User: The target is AlbB from Actinomycetes: MSSGETTTRPVAEELVLLAAYLLSCGRGLLEEPQAYGPLRCLDAGRRVLTLVEQAGLHDERLSAVRARLDDCMCGPMEYRDLPGFLDEVCGSLITALKDSELISASTGHQE
The starting design is a 65-residue minibinder: SIMKDHLKRIKKMSNEELIKEGERIKELMKTEDGEEGFILAKQLILVDEELTKREPKEYAGKLLQ

Co-folded model of the target and the binder:
């Protein structure tokens, strides 16, 4: 009966909007305190992982990293805690990549 | 918390109010530093994110450049 209607924007369009965000961040950071750059990278990572979930890739470890990034942006974490926090989430992300088949090793041998 | 209250407020704001809030935050960031500047920087990102969700063609990244 119902057609499969969705209001979700295609991932390719969301990636274009993310590019606009990143380029705007780069331009604005030329005139802002240099210390805000790591925060923009962290937030961009949060946005990427949100898009991964919207694209249908559901991985518990990636979701946990995204949730931690949400807590950073939406919670009381202080600037002095940022280096340790980034060490932890980068490590968690790398572990998630190694322990899953989310990223193909190659597209196959063409010869 | 300050950030949770911010999130509740921005969800209820109109687009015009969000733009004004973003500009207010940008002005404050010119003179605030340390932890207060960090909070403002997070708040600005979230305002930009909300505007981008609502009208991406008009606002994507605009507050942040």
């Amino acid at each position: 009966m119902s057609s499969g209607e969705t209001t979700t924007r295609p991932v390719a369009e969301e990636l274009v909007l993310l590019a606009a965000y990143l380029l705007s961040c780069g331009r604005g950071l030329l005139e802002e305190p240099q210390a805000y750059g790591p925060l923009r990278c962290l937030d961009a990572g949060r946005r990427v992982l949100t898009l991964v979930e919207q694209a249908g890739l559901h991985d518990e470890r990636l979701s946990a990293v995204r949730a931690r990034l949400d807590d950073c942006m939406c919670g009381p974490m202080e600037y002095r805690d940022l280096p340790g926090f980034l060490d932890e989430v980068c490590g968690s992300l790398i572990t998630a990549l190694k322990d899953s088949e989310l990223i193909s090793a190659s597209t196959g041998h063409q010869e | 918390s300050i950030m949770k209250d911010h999130l509740k407020r921005i969800k209820k704001m109109s687009n015009e109010e969000l733009i004004k809030e973003g500009e207010r935050i940008k002005e404050l960031m010119k003179t605030e530093d340390g932890e207060e500047g960090f909070i403002l920087a997070k708040q600005l990102i979230l305002v930009d994110e909300e505007l981008t969700k609502r009208e991406p063609k008009e606002y994507a990244g605009k507050l942040l450049q």
Where does it sit?

Expert: Its third helix lies across target Y36, L39, R40 and D43 and the stretch from C72 to Y79, while its tail reaches target L17, Y21 and S24. All structures and outcomes here are computed, so every binding effect is a prediction.

User: Binder K42 touches target L39 and M73 and hydrogen-bonds to the backbone of C72, G75 and M77. What does K to V at position 42 do?

Expert: The modelled interface deteriorates. Valine touches target L39, M73 and Y79, but has no amine for those hydrogen bonds, which probably explains the loss.

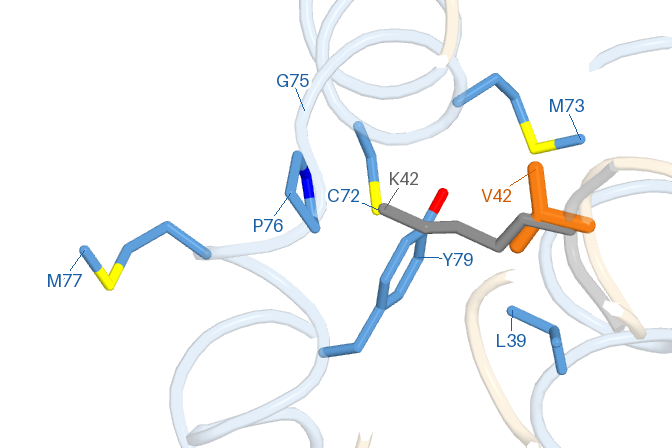
K to V at position 42, old side chain gray and new orange, with target residues including C72, G75 and M77 in blue. Only one of the repeated predictions is pictured each time, with dashes for its possible hydrogen bonds; a bond that most other predictions lack is treated as absent in the text.

User: Binder A41 touches target Y36, and binder Q65 hydrogen-bonds to target S24. What about A to W at position 41 with Q to P at position 65?

Expert: The pair is expected to hurt badly. Tryptophan meets target Y36, L39 and R40, apparently displacing binder I45 from the latter two. Proline trades the hydrogen bond for contact with target G28. Either could be responsible.

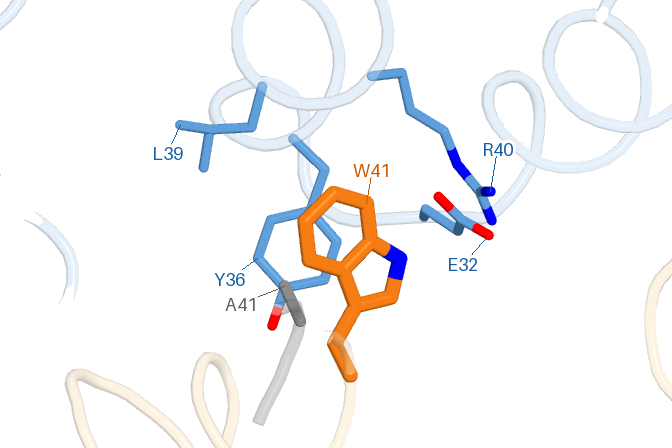
A to W at position 41, beside target Y36, L39 and R40.

User: Binder E35 touches target E78 and bonds to Y79's backbone; binder F38 touches target L39, E78 and Y79. And E to Y at position 35 with F to M at position 38?

Expert: The modelled interface holds level, so the incumbent, the best design so far, stays. Tyrosine contacts target E78 and Y79, and methionine target Y36 and L39. Relief of charge repulsion may offset the lost contacts.

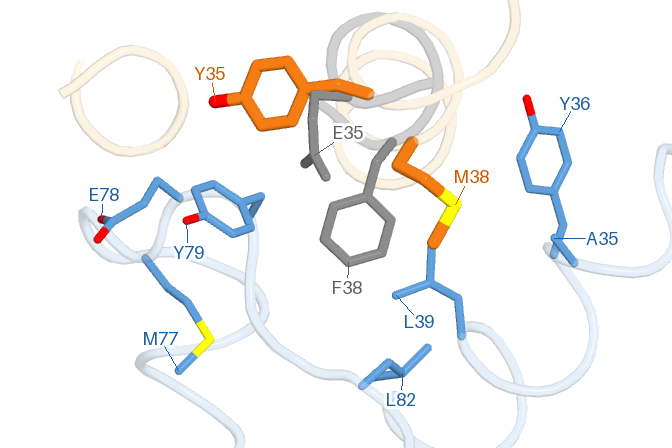
E to Y at position 35 and F to M at position 38, near target L39, E78 and Y79.

User: Binder A41 rests against target Y36, while binder K62 has no stable contact. What about A to D at position 41 with K to Y at position 62?

Expert: The modelled interface improves, and this mutant becomes the incumbent. Aspartate touches target Y36 and L39 and forms a salt bridge with R40. Tyrosine finds no lasting partner, making the bridge the likelier cause, though neither mutation is isolated.

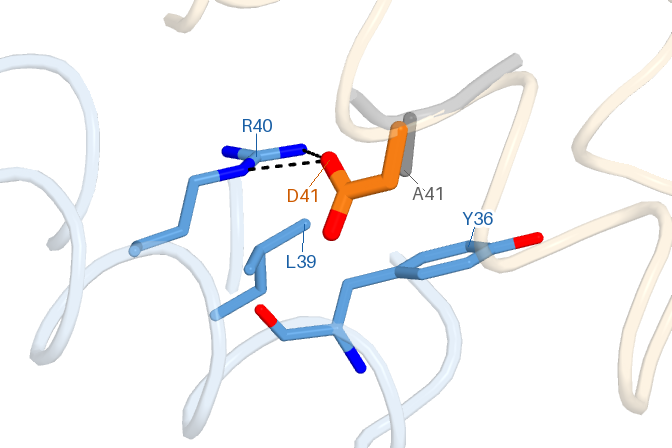
A to D at position 41, beside target Y36, L39 and R40.

User: Binder I45 sits among target L39, R40, D43 and M73, and binder P56 against target L17. What follows from I to D at position 45 with P to F at position 56?

Expert: The modelled interface deteriorates sharply, and the binder cannot be placed reliably. A carboxylate near target D43 may be unfavorable, but there are no dependable contacts to check.

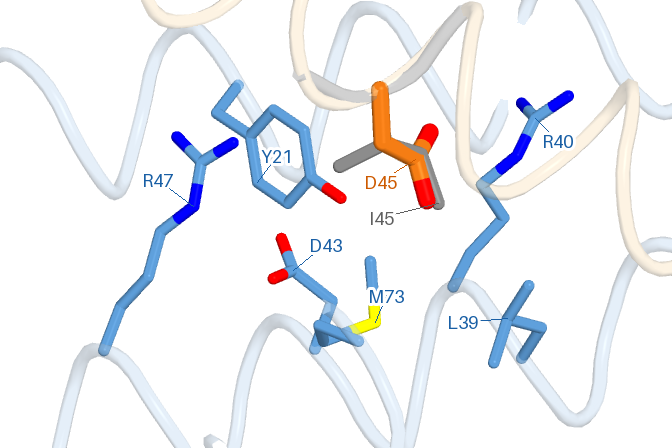
I to D at position 45, overlaid on the incumbent's pose near target L39, D43 and M73.

User: And K to W at position 42, replacing the lysine that bonds to the target backbone?

Expert: This is expected to hurt greatly. Tryptophan contacts target L39, L42, D43 and M73 without those bonds, and its bulk seems to push binder I45 off target M73.

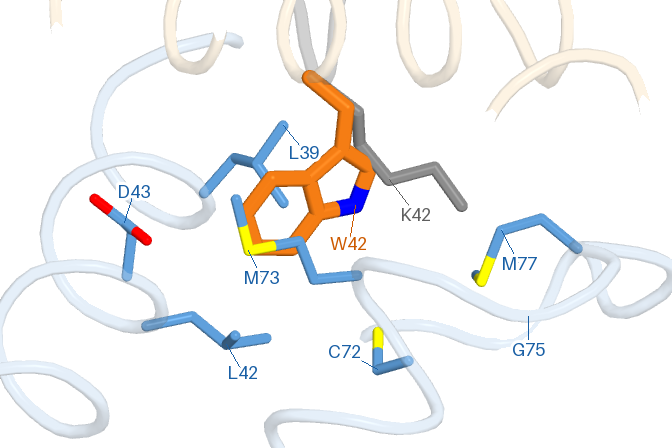
K to W at position 42, among target L39, L42, D43 and M73.

User: What about I to Y at position 45, where isoleucine meets target L39, R40, D43 and M73?

Expert: The modelled interface deteriorates severely, despite new hydrogen bonds to target R40 and R47. This position loses contact with target L39, suggesting that the larger ring fits poorly.

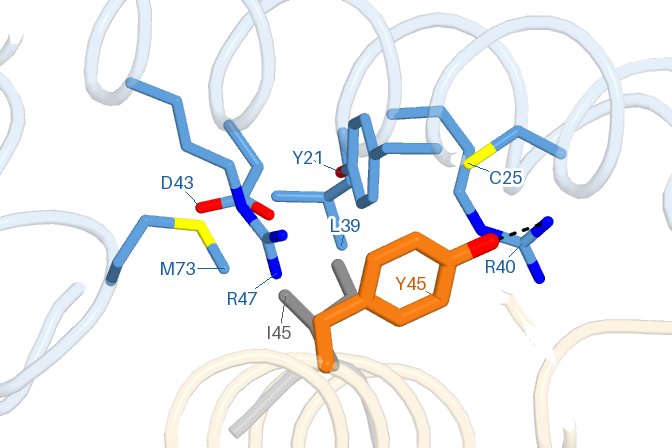
I to Y at position 45, with target L39, R40, D43 and R47.

User: Binder M29 lies against target Y36 and makes a backbone hydrogen bond with it; binder D41 pairs with target R40. What about M to D at position 29 with D to V at position 41?

Expert: Together they are expected to hurt considerably. Aspartate still touches and bonds to target Y36, while valine keeps target Y36 and L39 but loses the salt bridge. That loss plausibly contributes, as may the removal of methionine's nonpolar surface.

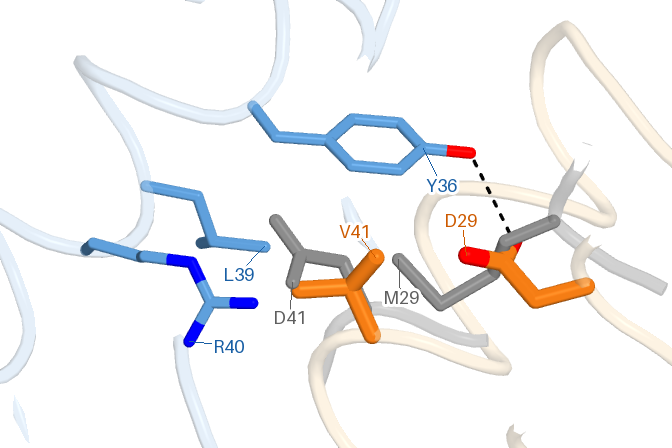
M to D at position 29 and D to V at position 41, near target Y36 and R40.

User: Binder E35 now touches target E78 and Y79 and bonds to the backbone of Y79 and R80. What does E to N at position 35 do?

Expert: It is expected to help, and joins the incumbent. Asparagine keeps these contacts except the bond to target R80. Its neutral amide probably avoids repulsion from target E78.

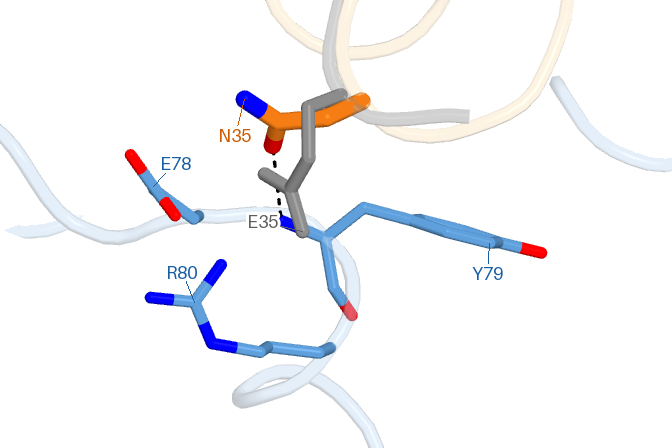
E to N at position 35, beside target E78, Y79 and R80.

User: Binder L28 has no stable target contact. And L to E at position 28?

Expert: The modelled interface is essentially unchanged, and the mutation is not kept. Glutamate does not engage the target either.

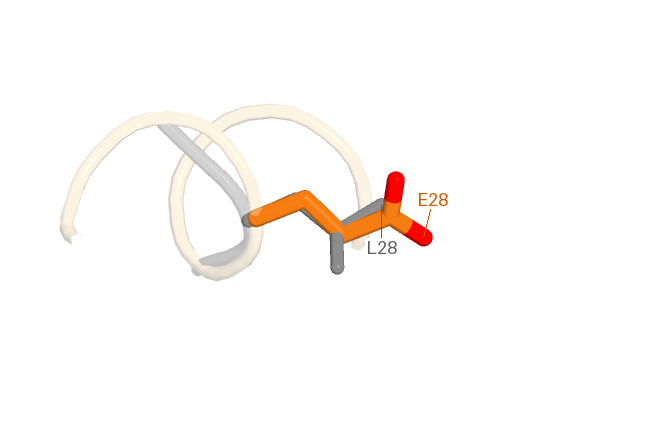
L to E at position 28, with no target residue nearby.

User: Binder M3 touches target C74, while binder D41 and E49 pair with target R40 and R46. What about M to F at position 3, D to W at position 41 and E to D at position 49?

Expert: The modelled interface deteriorates greatly. Phenylalanine keeps target C74 and tryptophan reaches target D43 and M73, but both salt bridges vanish, a likely cost. Aspartate seems too short to reach target R46.

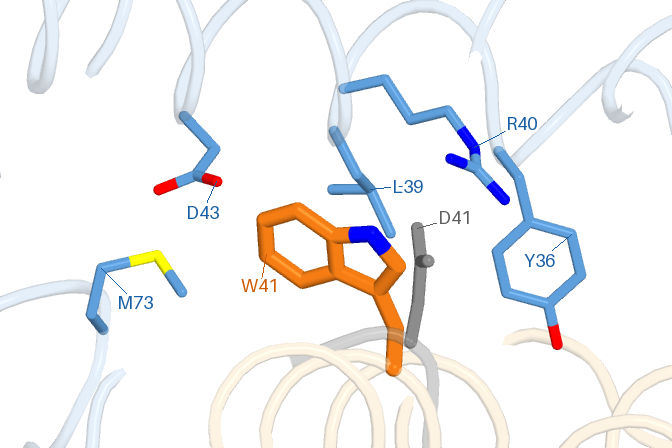
D to W at position 41, among target Y36, R40, D43 and M73.

User: How does K to S at position 42 fare, given lysine's contacts with target L39, M73 and the nearby backbone?

Expert: It is expected to hurt. Serine only grazes target L39 and M73 and, although polar, probably lacks the reach for lysine's hydrogen bonds.

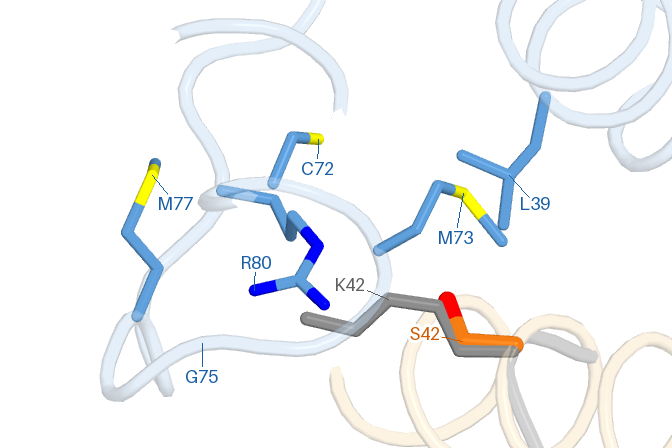
K to S at position 42, near target L39, C72, M73 and G75.

User: Binder L18, E23 and D33 make no lasting target contacts. What about L to A at position 18, E to L at position 23 and D to S at position 33?

Expert: The modelled interface improves, and all three are carried forward. None of the new residues engages the target steadily, so contacts do not explain the gain.

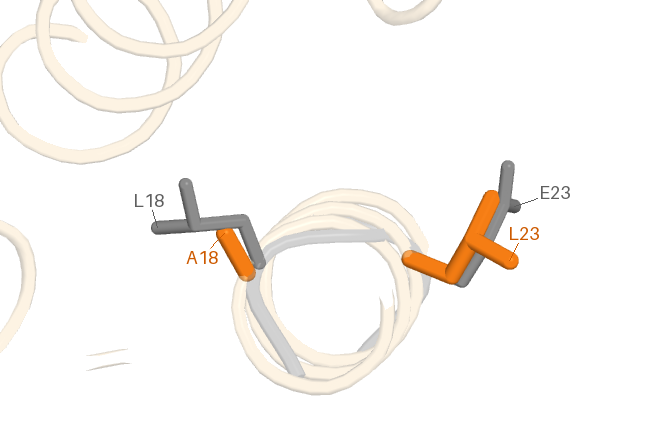
L to A at position 18 and E to L at position 23, with no target residue nearby.

User: Binder N35 touches target E78 and Y79, bonding to the latter's backbone. And N to L at position 35?

Expert: Leucine is expected to hurt. It merely brushes target Y79 and R80, and its side chain cannot hydrogen-bond. Binder F38 and K42 also lose contacts, suggesting that the whole patch loosens.

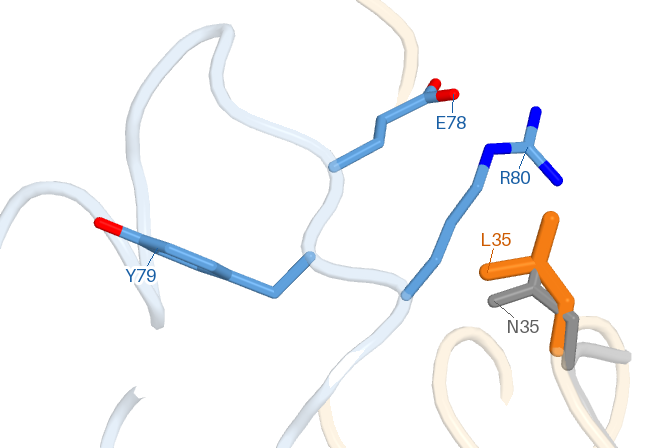
N to L at position 35, beside target E78, Y79 and R80.

User: Binder F38 now nestles among target L39, M77, E78, Y79 and L82; binder P56 touches target L17. What about F to H at position 38 with P to L at position 56?

Expert: The modelled interface deteriorates steeply. Histidine touches only target A35, and leucine has no stable partner. Lost nonpolar packing at either position could contribute.

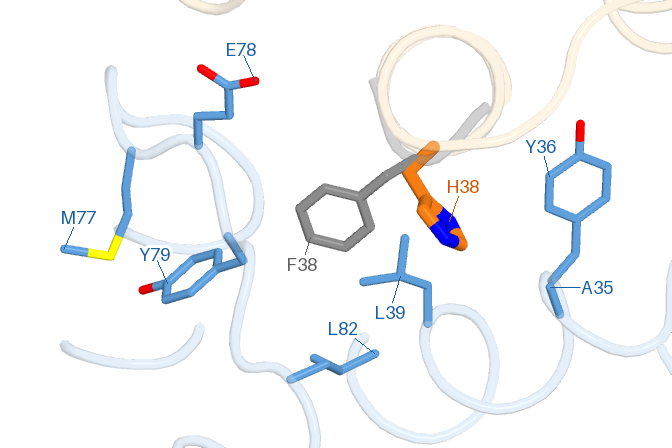
F to H at position 38, with target A35, L39, Y79 and L82.

User: And F to N at position 38 alone, starting from those same phenylalanine contacts?

Expert: This mutation is expected to hurt. Asparagine retains only target L39, and is probably too small and polar for this largely hydrophobic patch.

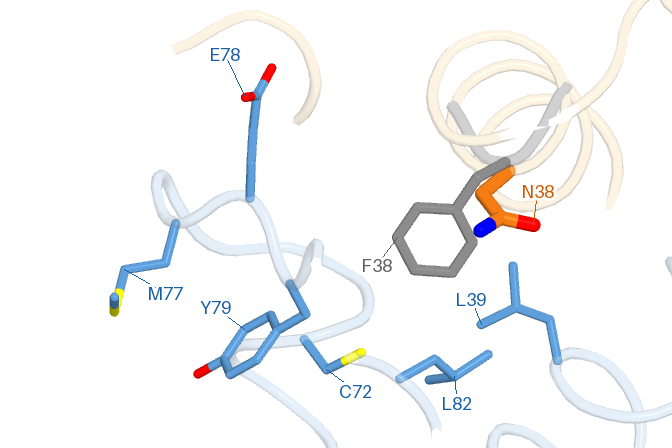
F to N at position 38, with target L39, M77, Y79 and L82.

User: Binder D41 pairs with target R40, and binder L64 covers target Y21, S24 and C25. What about D to Y at position 41 with L to Q at position 64?

Expert: The modelled interface deteriorates drastically. Tyrosine touches target Y36, L39 and R40 without a salt bridge. Glutamine keeps target Y21 and bonds to R40, but leaves S24 and C25. Both losses may matter.

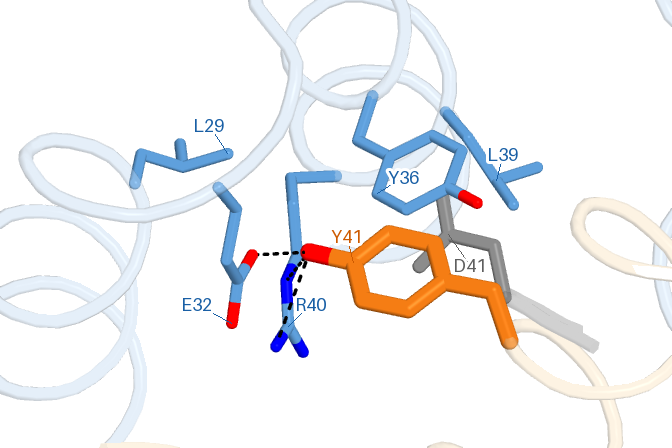
D to Y at position 41, beside target Y36, L39 and R40.

User: Binder G34 just grazes target Y79. What does G to W at position 34 do?

Expert: It is expected to hurt severely. Tryptophan lies against target A35 and Y79, but binder E32 and N35 lose their hydrogen bonds to the target. The loop may need glycine's small size or flexibility.

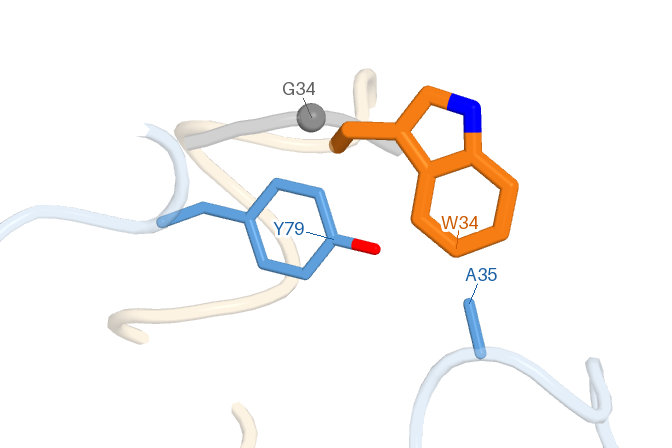
G to W at position 34, beside target A35 and Y79.

User: Binder M3, K42 and L64 contact target C74, the backbone around G75, and the Y21 patch, respectively. What about M to V at position 3, K to V at position 42 and L to Y at position 64?

Expert: The modelled interface deteriorates greatly, with no trustworthy placement from which to read contacts. Valine at position 42 is unfavorable alone in the starting design, so it probably contributes.

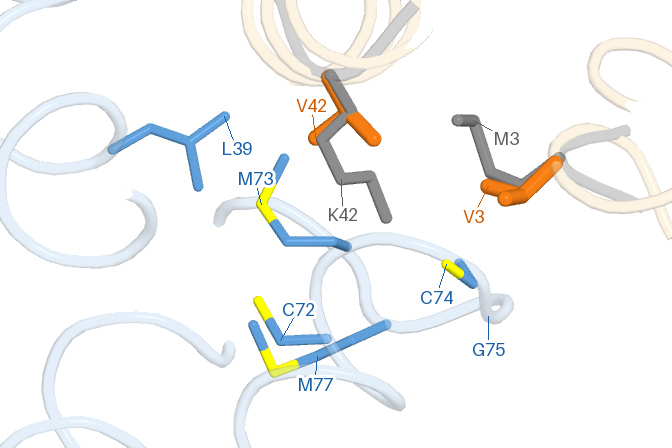
M to V at position 3 and K to V at position 42, overlaid on the incumbent's pose near target M73, C74 and G75.

User: Which design is best overall?

Expert: The incumbent, with this sequence: SIMKDHLKRIKKMSNEEAIKEGLRIKELMKTESGNEGFILDKQLILVDEELTKREPKEYAGYLLQ
It carries A18, L23, S33, N35, D41 and Y62. Its modelled interface is confidently predicted and improves greatly on the start.

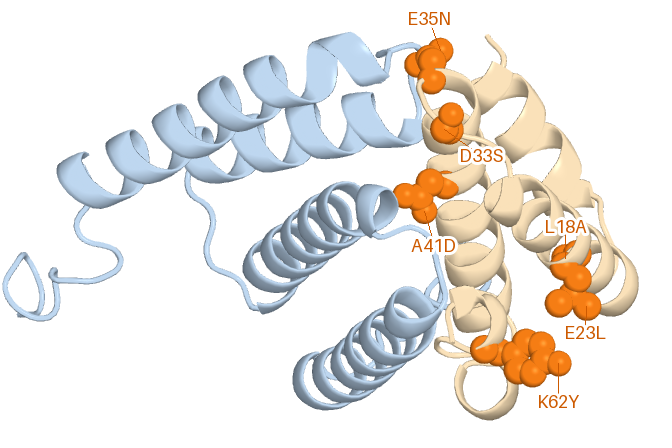
The final complex, target pale blue and binder pale orange, with changed side chains as orange spheres.

User: What does this target want from a binder?

Expert: The predictions favor an interface carried by the binder's third helix: a neutral hydrogen-bonding residue at 35, a large hydrophobic one at 38, aspartate at 41 facing target R40, lysine at 42 reaching the target backbone, and isoleucine's compact nonpolar shape at 45. Binder E49 pairs with target R46, and binder M3, M29, P56 and L64 add packing, though their individual contributions are unresolved.

The predictions disfavor bulky aromatics at binder positions 34, 42 and 45, and probably 41, where they appear only alongside other mutations. They favor preserving the existing hydrogen bonds, salt bridges and snug packing over adding contacts at their expense.